Side-chain requirements for a nanobody against a DUF5659 domain protein

The site considered here, on a DUF5659 domain-containing protein from Candidatus Kaiserbacteria, poses a problem of mixed chemistry. Its largely helical surface sets aromatic and aliphatic side chains beside charged ones, so a binder must cover nonpolar groups without stranding charges away from water.

The target sequence is: MGRRDKDTDMTDKTNGNHDIFRTSDLPLAAYLDIAGVPLYQVVHEGNGHGVFEFVDEPGREELVKGWYSGQDPIPSAQAFWQQVRLMKRRLEVEIANTKRT

The starting nanobody sequence is: QVQLVESGGGLVQAGGSLRLSCAASGSLSGLIGMGWYRQAPGKQRELVAAIFSYGRTIYADSVKGRFTLSRDNAKNTVYLQMNSLKPEDTAVYYCNVDKLPDYWGQGTQVTVSS

Folding the sequences together gives this model.
């Protein structure tokens, strides 16, 4: 999944009690999900463009830095691949739901 | 639409090396990653190695230390250098462009003789 017009800059929308971290980088989203960052929702913003929204918690910023630096360990390749497939299925569901509306 | 051109397979003796290449052309918007899978007769297709859109790579445990995946960004081409080949590496190797929907190469046979 490529970068879209909405983002990869890690901007969030806060409501005072919870920050939301948004990314359209699906492998990063799979990495965060395995690491235990809570997935809040998956949003389809048109043309197959998906955004993964996480409840932002302490440690998320360091996980993202570690992912892009290439230095943090990935769990087994099998587990990570299965997580990538799961995130794709979540996006596919949102794409299908959006087409109904 | 994505077009994939694979090359580099063949027959090699155990301990030998092969290099697979896969050139992708067409629209790569929404690219999640590129990589290689393999399928031996009677077995399920399995991930061998993948490089994700921002350069991070992963390898199946069975090939770590022997196989190296690299990408030529200017040509949207991935290469799989396969060293220290074993008969267990015998399979059809498929290039994959991972996006929605996925695109797959036609496959190239790698046969490692003992």
């Amino acid at each position: 999944m490529g970068r879209r017009d909405k983002d990869t800059d890690m901007t969030d929308k806060t409501n005072g009690n919870h920050d939301i971290f948004r990314t359209s980088d699906l492998p990063l989203a799979a990495y965060l999900d395995i690491a235990g960052v809570p997935l809040y929702q998956v949003v389809h913003e048109g043309n197959g463009h998906g955004v993964f929204e996480f409840v932002d918690e302490p440690g998320r910023e360091e996980l993202v830095k570690g992912w892009y630096s290439g230095q943090d360990p990935i769990p087994s390749a099998q587990a990570f691949w299965q997580q990538v497939r799961l995130m794709k299925r979540r996006l596919e569901v949102e794409i299908a739901n959006t087409k109904r509306t | 639409q994505v077009q994939l051109v694979e090359s580099g397979g063949g027959l090699v003796q155990a301990g030998g090396s092969l290099r697979l290449s896969c050139a992708a052309s067409g629209s790569l918007s929404g690219l999640i990653g590129m990589g290689w899978y393999r399928q031996a007769p009677g077995k399920q297709r399995e991930l061998v190695a993948a490089i994700f859109s921002y350069g991070r790579t992963i390898y199946a445990d069975s090939v770590k230390g022997r196989f190296t995946l690299s990408r030529d960004n200017a040509k949207n081409t991935v290469y799989l250098q396969m060293n220290s080949l074993k008969p267990e590496d015998t399979a059809v190797y498929y290039c994959n462009v991972d996006k929605l929907p996925d695109y797959w190469g036609q496959g190239t046979q790698v046969t490692v003789s003992s």

Numbering is sequential along each chain and follows no antibody convention. In the starting complex, the binder's CDR1 meets target Leu26, Pro27 and Lys88, while CDR2 covers a region including target Trp67, Tyr68 and Phe80. The framework lies against target Trp81, and CDR3 gathers around target Lys88. Every structure and effect reported here comes from computational prediction rather than measurement. Each candidate is made from, and compared with, the best design so far, called the reference.

1. The Ile32Lys candidate is predicted to be a much weaker binder than the reference. Ile32, in CDR1, rests against target Leu26, Pro27 and Lys88, whereas the lysine variant has no reliable placement. A positive charge probably suits neither the nonpolar pair nor the neighbouring target lysine.

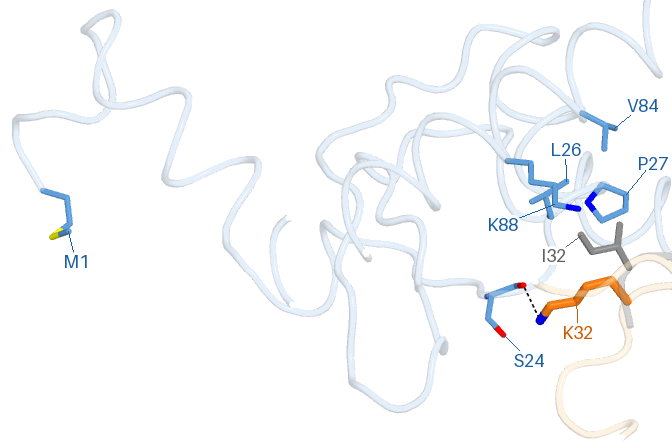
Ile32Lys, with the old side chain in gray, the new one in orange, and target residues including Leu26, Pro27 and Lys88 in blue. Each close-up shows one of several predicted models, with close polar atoms joined by dashes; the discussion ignores those that don't recur across predictions.

2. Calculations indicate that Tyr59Met, Asp98Ile and Leu100Lys together strongly disfavor complex formation. In the reference CDR3, Asp98 forms a salt bridge with target Lys88 and Leu100 lies against target Lys88, Leu91 and Glu92; Tyr59 of CDR2 only grazes target Ala77. No dependable complex emerges. Removing an acid and adding a base near Lys88 is a plausible cause, although no mutation is isolated.

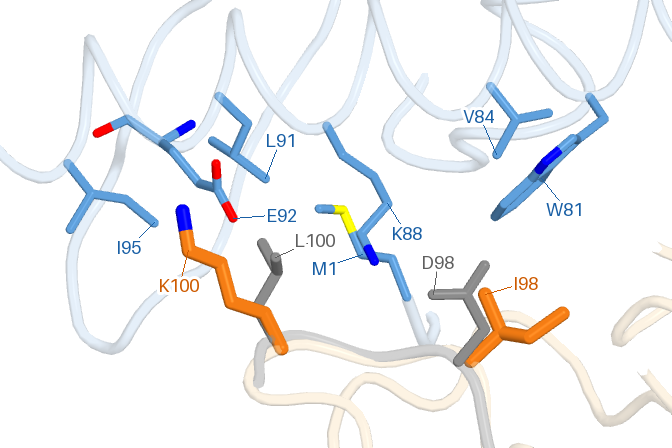
Leu100Lys and Asp98Ile, overlaid on the reference pose near target Lys88, Leu91 and Glu92.

3. For Ser29Asn, Tyr59Trp and Asp102Ser, the conclusion is that predicted binding holds steady. Binder position 29 still lacks a lasting contact, and position 59 still brushes target Ala77. In CDR3, Ser102 replaces the salt bridge to target Lys88 with a hydrogen bond, which may partly compensate, while framework Leu47 loses contact with target Trp81. The mutations are not retained.

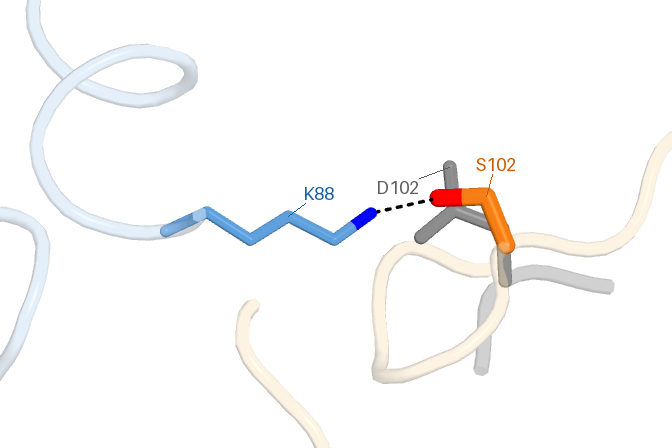
Asp102Ser beside target Lys88.

4. Relative to the reference, the Asp102Trp candidate is expected to bind far more weakly. The acid that pairs with target Lys88 is gone, and the binder cannot be placed with confidence. Since serine is tolerated in the preceding candidate, the bulky indole is a likelier cause than loss of charge alone.

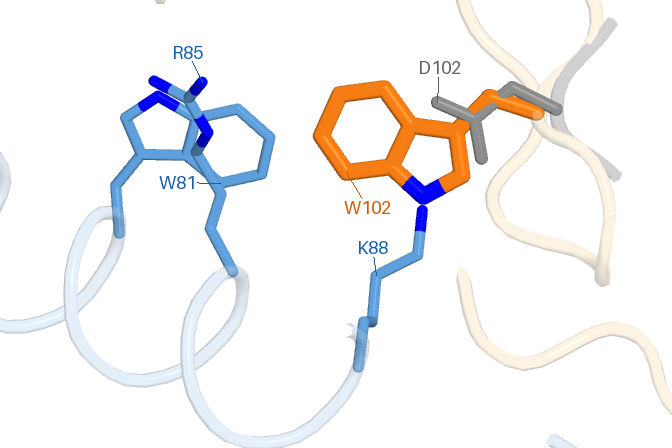
Asp102Trp, overlaid on the reference pose near target Trp81, Arg85 and Lys88.

5. Ile32Met is computed to disfavor association strongly. The packing of Ile32 against target Leu26, Pro27 and Lys88 gives way to an uncertain arrangement. Methionine is nonpolar yet fares badly, as lysine does, suggesting that this position needs the compact, branched shape of isoleucine.

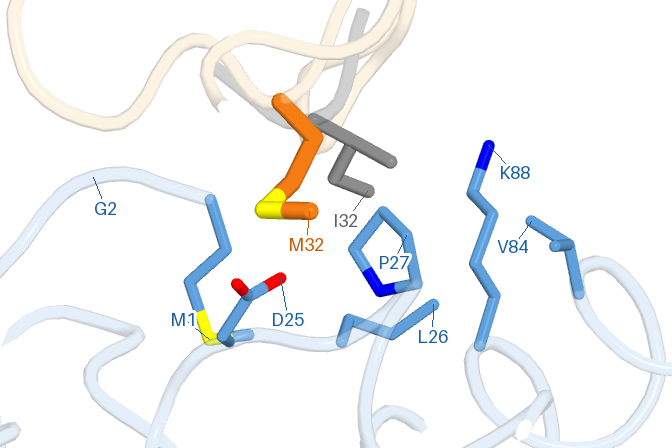
Ile32Met, overlaid on the reference pose near target Leu26, Pro27 and Lys88.

6. With Arg56Ile, predicted binding is essentially unchanged. Arg56, in CDR2, hydrogen-bonds to the backbone of target Trp67 and Asp72 and lies against Trp67, Gly70 and Ile74. Isoleucine instead contacts target Trp67 and Tyr68, and this packing may offset the lost hydrogen bonds. The reference keeps arginine.

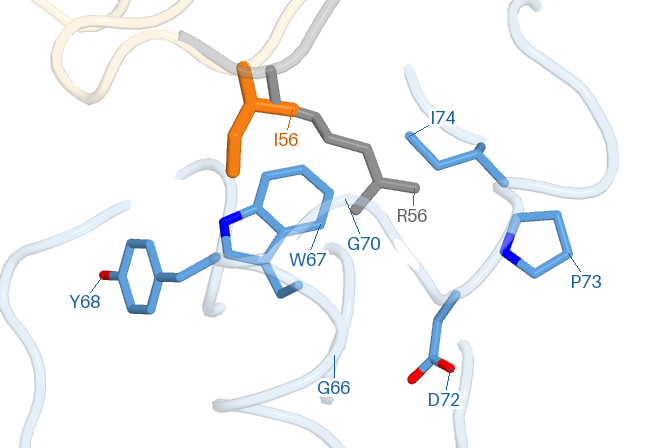
Arg56Ile among target Trp67, Tyr68, Asp72 and Ile74.

7. The Ser53Gly candidate is modelled as a much weaker binder than the reference. Ser53, in CDR2, has no persistent target contact, and the variant has no well-defined binding mode, so contacts do not explain the result. Glycine may loosen the loop that presents binder Phe52 and Tyr54.

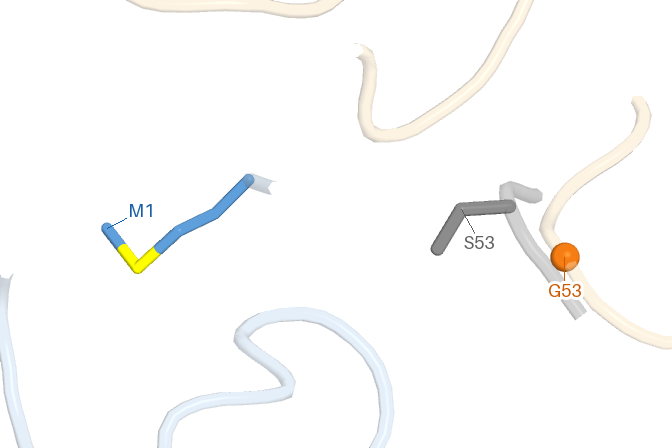
Ser53Gly, overlaid on the reference pose with target Met1.

8. In the calculations, Gly30Leu, Arg56Gln and Asp102Glu jointly make complex formation far less favorable. Gly30 of CDR1 has no regular partner, but Arg56 engages the target backbone at Trp67 and Asp72, and Asp102 pairs with target Lys88. The new contacts cannot be assigned reliably, and the loss cannot be traced to one mutation.

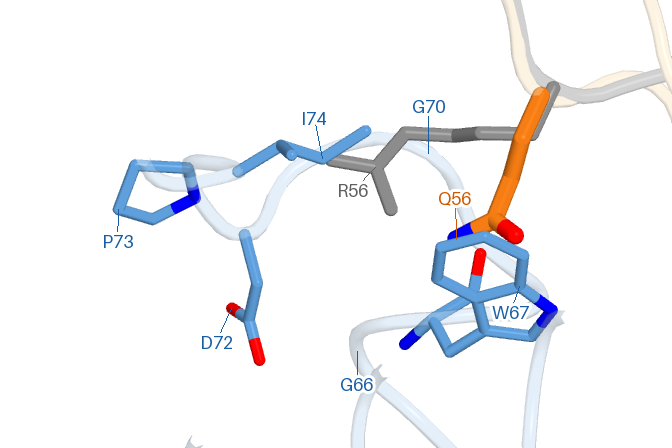
Arg56Gln, overlaid on the reference pose near target Trp67, Gly70 and Asp72.

9. For Leu31Glu, predicted binding deteriorates sharply. Leu31 makes no sustained contact with the target, and the variant finds no convincing orientation. The contacts offer no explanation, although a new charge could disturb CDR1 next to binder Ile32.

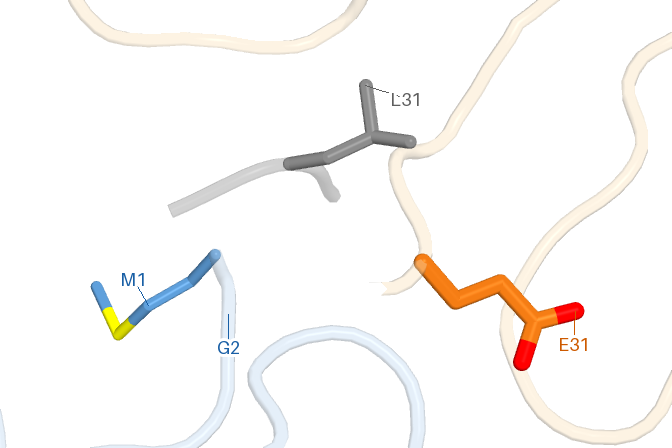
Leu31Glu, overlaid on the reference pose with target Met1 and Gly2.

10. Compared with the reference, the Asp98Glu candidate is predicted to be the stronger binder. Glu98 preserves the salt bridge to target Lys88 and adds packing against target Trp81, which binder Phe52 now also touches. The extra methylene group may let one side chain reach both partners. This candidate becomes the reference.

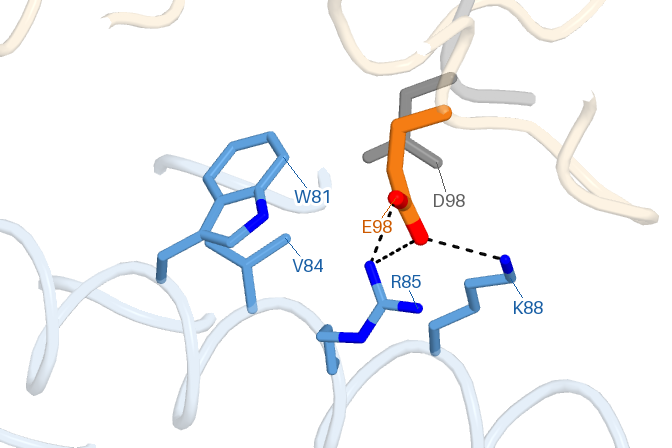
Asp98Glu with target Trp81, Val84, Arg85 and Lys88.

11. Calculations indicate that Ile58Leu, Glu98Asp and Leu100Ile together strongly disfavor the complex. In the reference, Ile58 of CDR2 contacts target Ala77 and Phe80, Glu98 contacts Trp81 and Lys88, and Leu100 contacts Lys88, Leu91 and Glu92. The variant has no trustworthy placement. Altered branching may spoil the fit, but its effect is inseparable from that of shortening the acid.

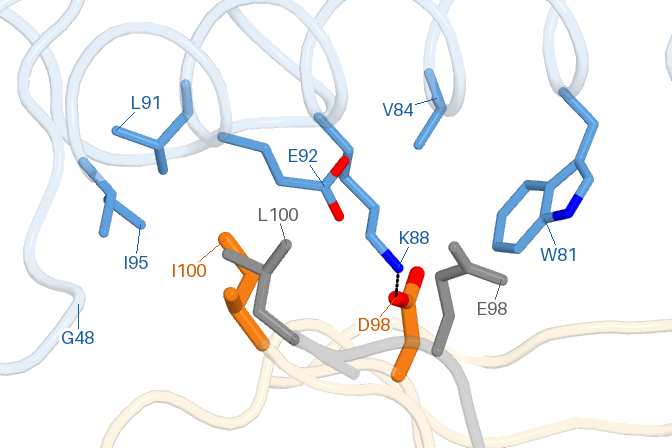
Leu100Ile and Glu98Asp near target Trp81, Lys88, Leu91 and Glu92.

12. With Leu31Val, Tyr54Arg and Tyr59Thr, predicted binding improves. Tyr54 of CDR2 rests on target Tyr68; arginine keeps that packing and adds a hydrogen bond to Tyr68 and a salt bridge to target Asp25. Binder Ile58 also gains contact with target Ile74. Val31, like leucine, has no steady partner, and Thr59 still only skims target Ala77. The new polar contacts may contribute, but no mutation is tested alone, and all three are carried forward.

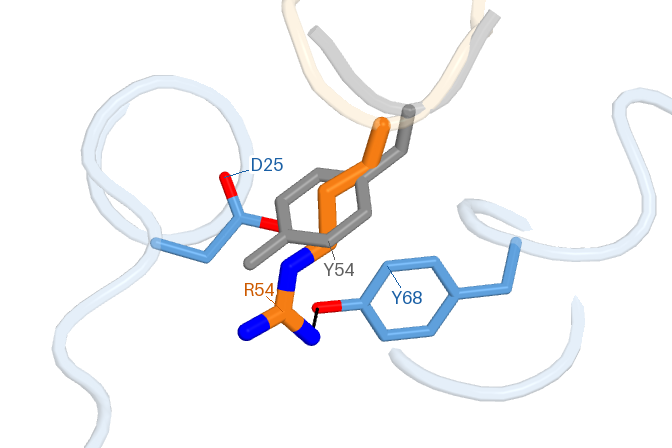
Tyr54Arg with target Asp25 and Tyr68.

13. The candidate bearing Arg56Gly, Ile58Leu and Glu98Asp is expected to bind much more weakly than the reference. It removes the side chain that bonds to the target backbone, reshapes the one against target Ile74, Ala77, Phe80 and Trp81, and shortens an acid that now pairs with target Arg85 and Lys88. Its binding mode is unresolved. Ile58Leu is shared with candidate 11, which casts suspicion on it without establishing a cause.

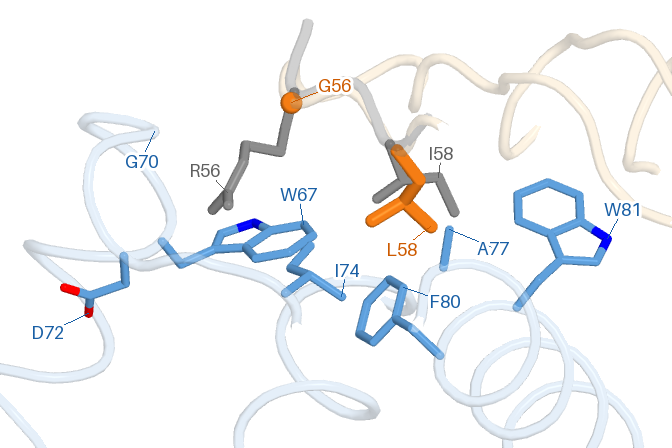
Ile58Leu and Arg56Gly, overlaid on the reference pose near target Trp67, Ile74 and Phe80.

14. Asn96Ile is computed to favor complex formation. Asn96, in CDR3, scarcely reaches target Trp81, whereas isoleucine packs against it, although binder Leu47 loses a contact with target Ala77. A hydrocarbon side chain probably complements the indole better than a polar amide does. The mutation joins the reference.

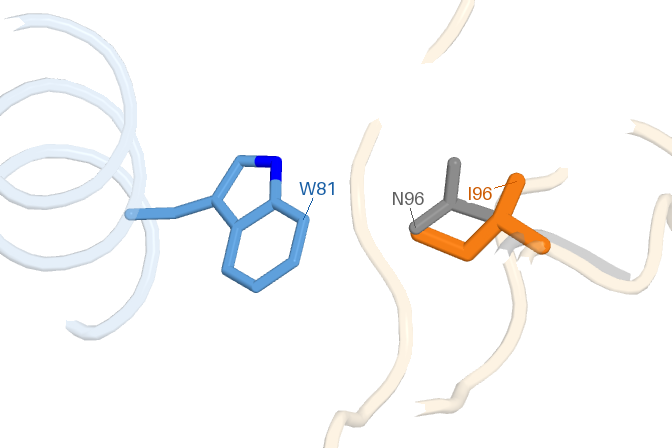
Asn96Ile beside target Trp81.

15. For Arg56Leu, predicted binding deteriorates greatly. Leucine touches target Trp67 and Asp72 but loses the hydrogen bonds to their backbone and the packing on Gly70 and Ile74; binder Ile96 also parts from target Trp81. Unlike the isoleucine tolerated earlier, leucine gains no contact with target Tyr68. That may explain the difference, though the two are tested in different backgrounds.

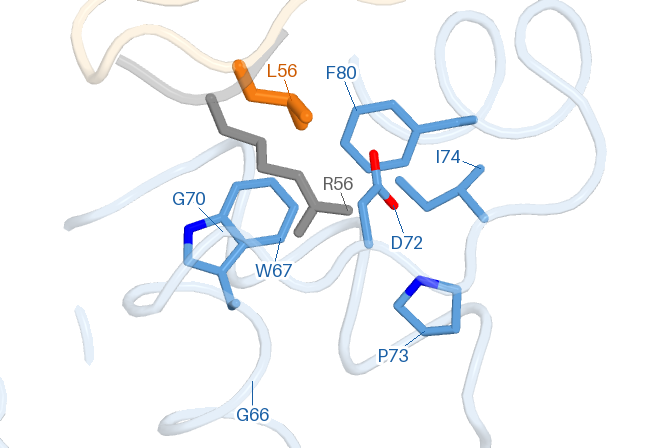
Arg56Leu among target Trp67, Gly70, Asp72 and Ile74.

16. The Glu98Asp candidate is predicted to bind about as well as the reference. Aspartate retains contact with target Trp81 and the salt bridge to Lys88, but loses the bridge to Arg85 and the packing on Lys88, while binder Ile96 leaves Trp81. The earlier advantage of glutamate therefore appears to depend on the surrounding sequence. The reference keeps Glu98.

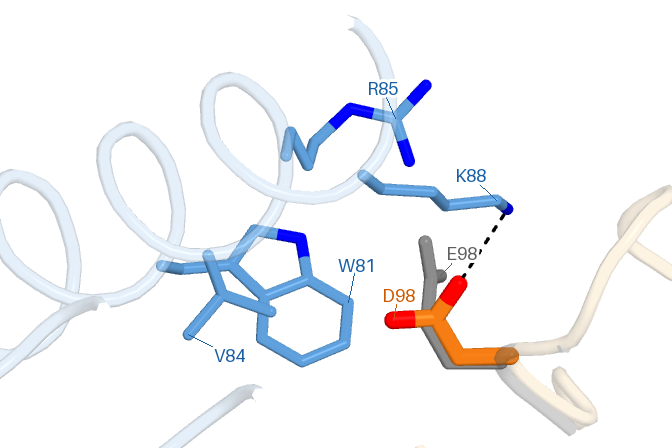
Glu98Asp with target Trp81, Val84, Arg85 and Lys88.

The best design overall is candidate 14, which carries Leu31Val, Tyr54Arg, Tyr59Thr, Asn96Ile and Asp98Glu. It is predicted to bind far better than the starting nanobody, with moderate confidence in the modelled interface.

Its sequence is: QVQLVESGGGLVQAGGSLRLSCAASGSLSGVIGMGWYRQAPGKQRELVAAIFSRGRTITADSVKGRFTLSRDNAKNTVYLQMNSLKPEDTAVYYCIVEKLPDYWGQGTQVTVSS

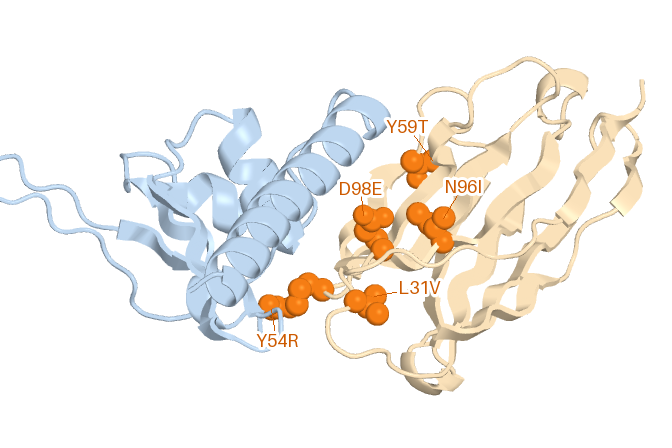
The final complex, with the target in pale blue, the binder in pale orange, and side chains that differ from the start as orange spheres.

The predictions favor a binder that surrounds target Trp81 with largely nonpolar surface, here supplied by Tyr37, Leu47, Ala50, Phe52, Ile58 and Ile96. Beside this cluster, binder Glu98 and Asp102 pair with target Arg85 and Lys88, and Leu100 covers the adjoining helix. Aspartate can serve at position 98 in the final background, and serine appears tolerable at 102. Against target Leu26 and Pro27, isoleucine is preferred at binder position 32. In CDR2, the favored design uses Arg56 to bond to the target backbone and Arg54 to cover target Tyr68, although the salt bridge from Arg54 to target Asp25 is absent from the final model.

The predictions argue against lysine or methionine at binder position 32, tryptophan at 102 and leucine at 56, and, less conclusively, against removing an acid while adding a base near target Lys88. They also disfavor glutamate at 31 and glycine at 53, positions that lack steady target contacts but may shape the loops that make them.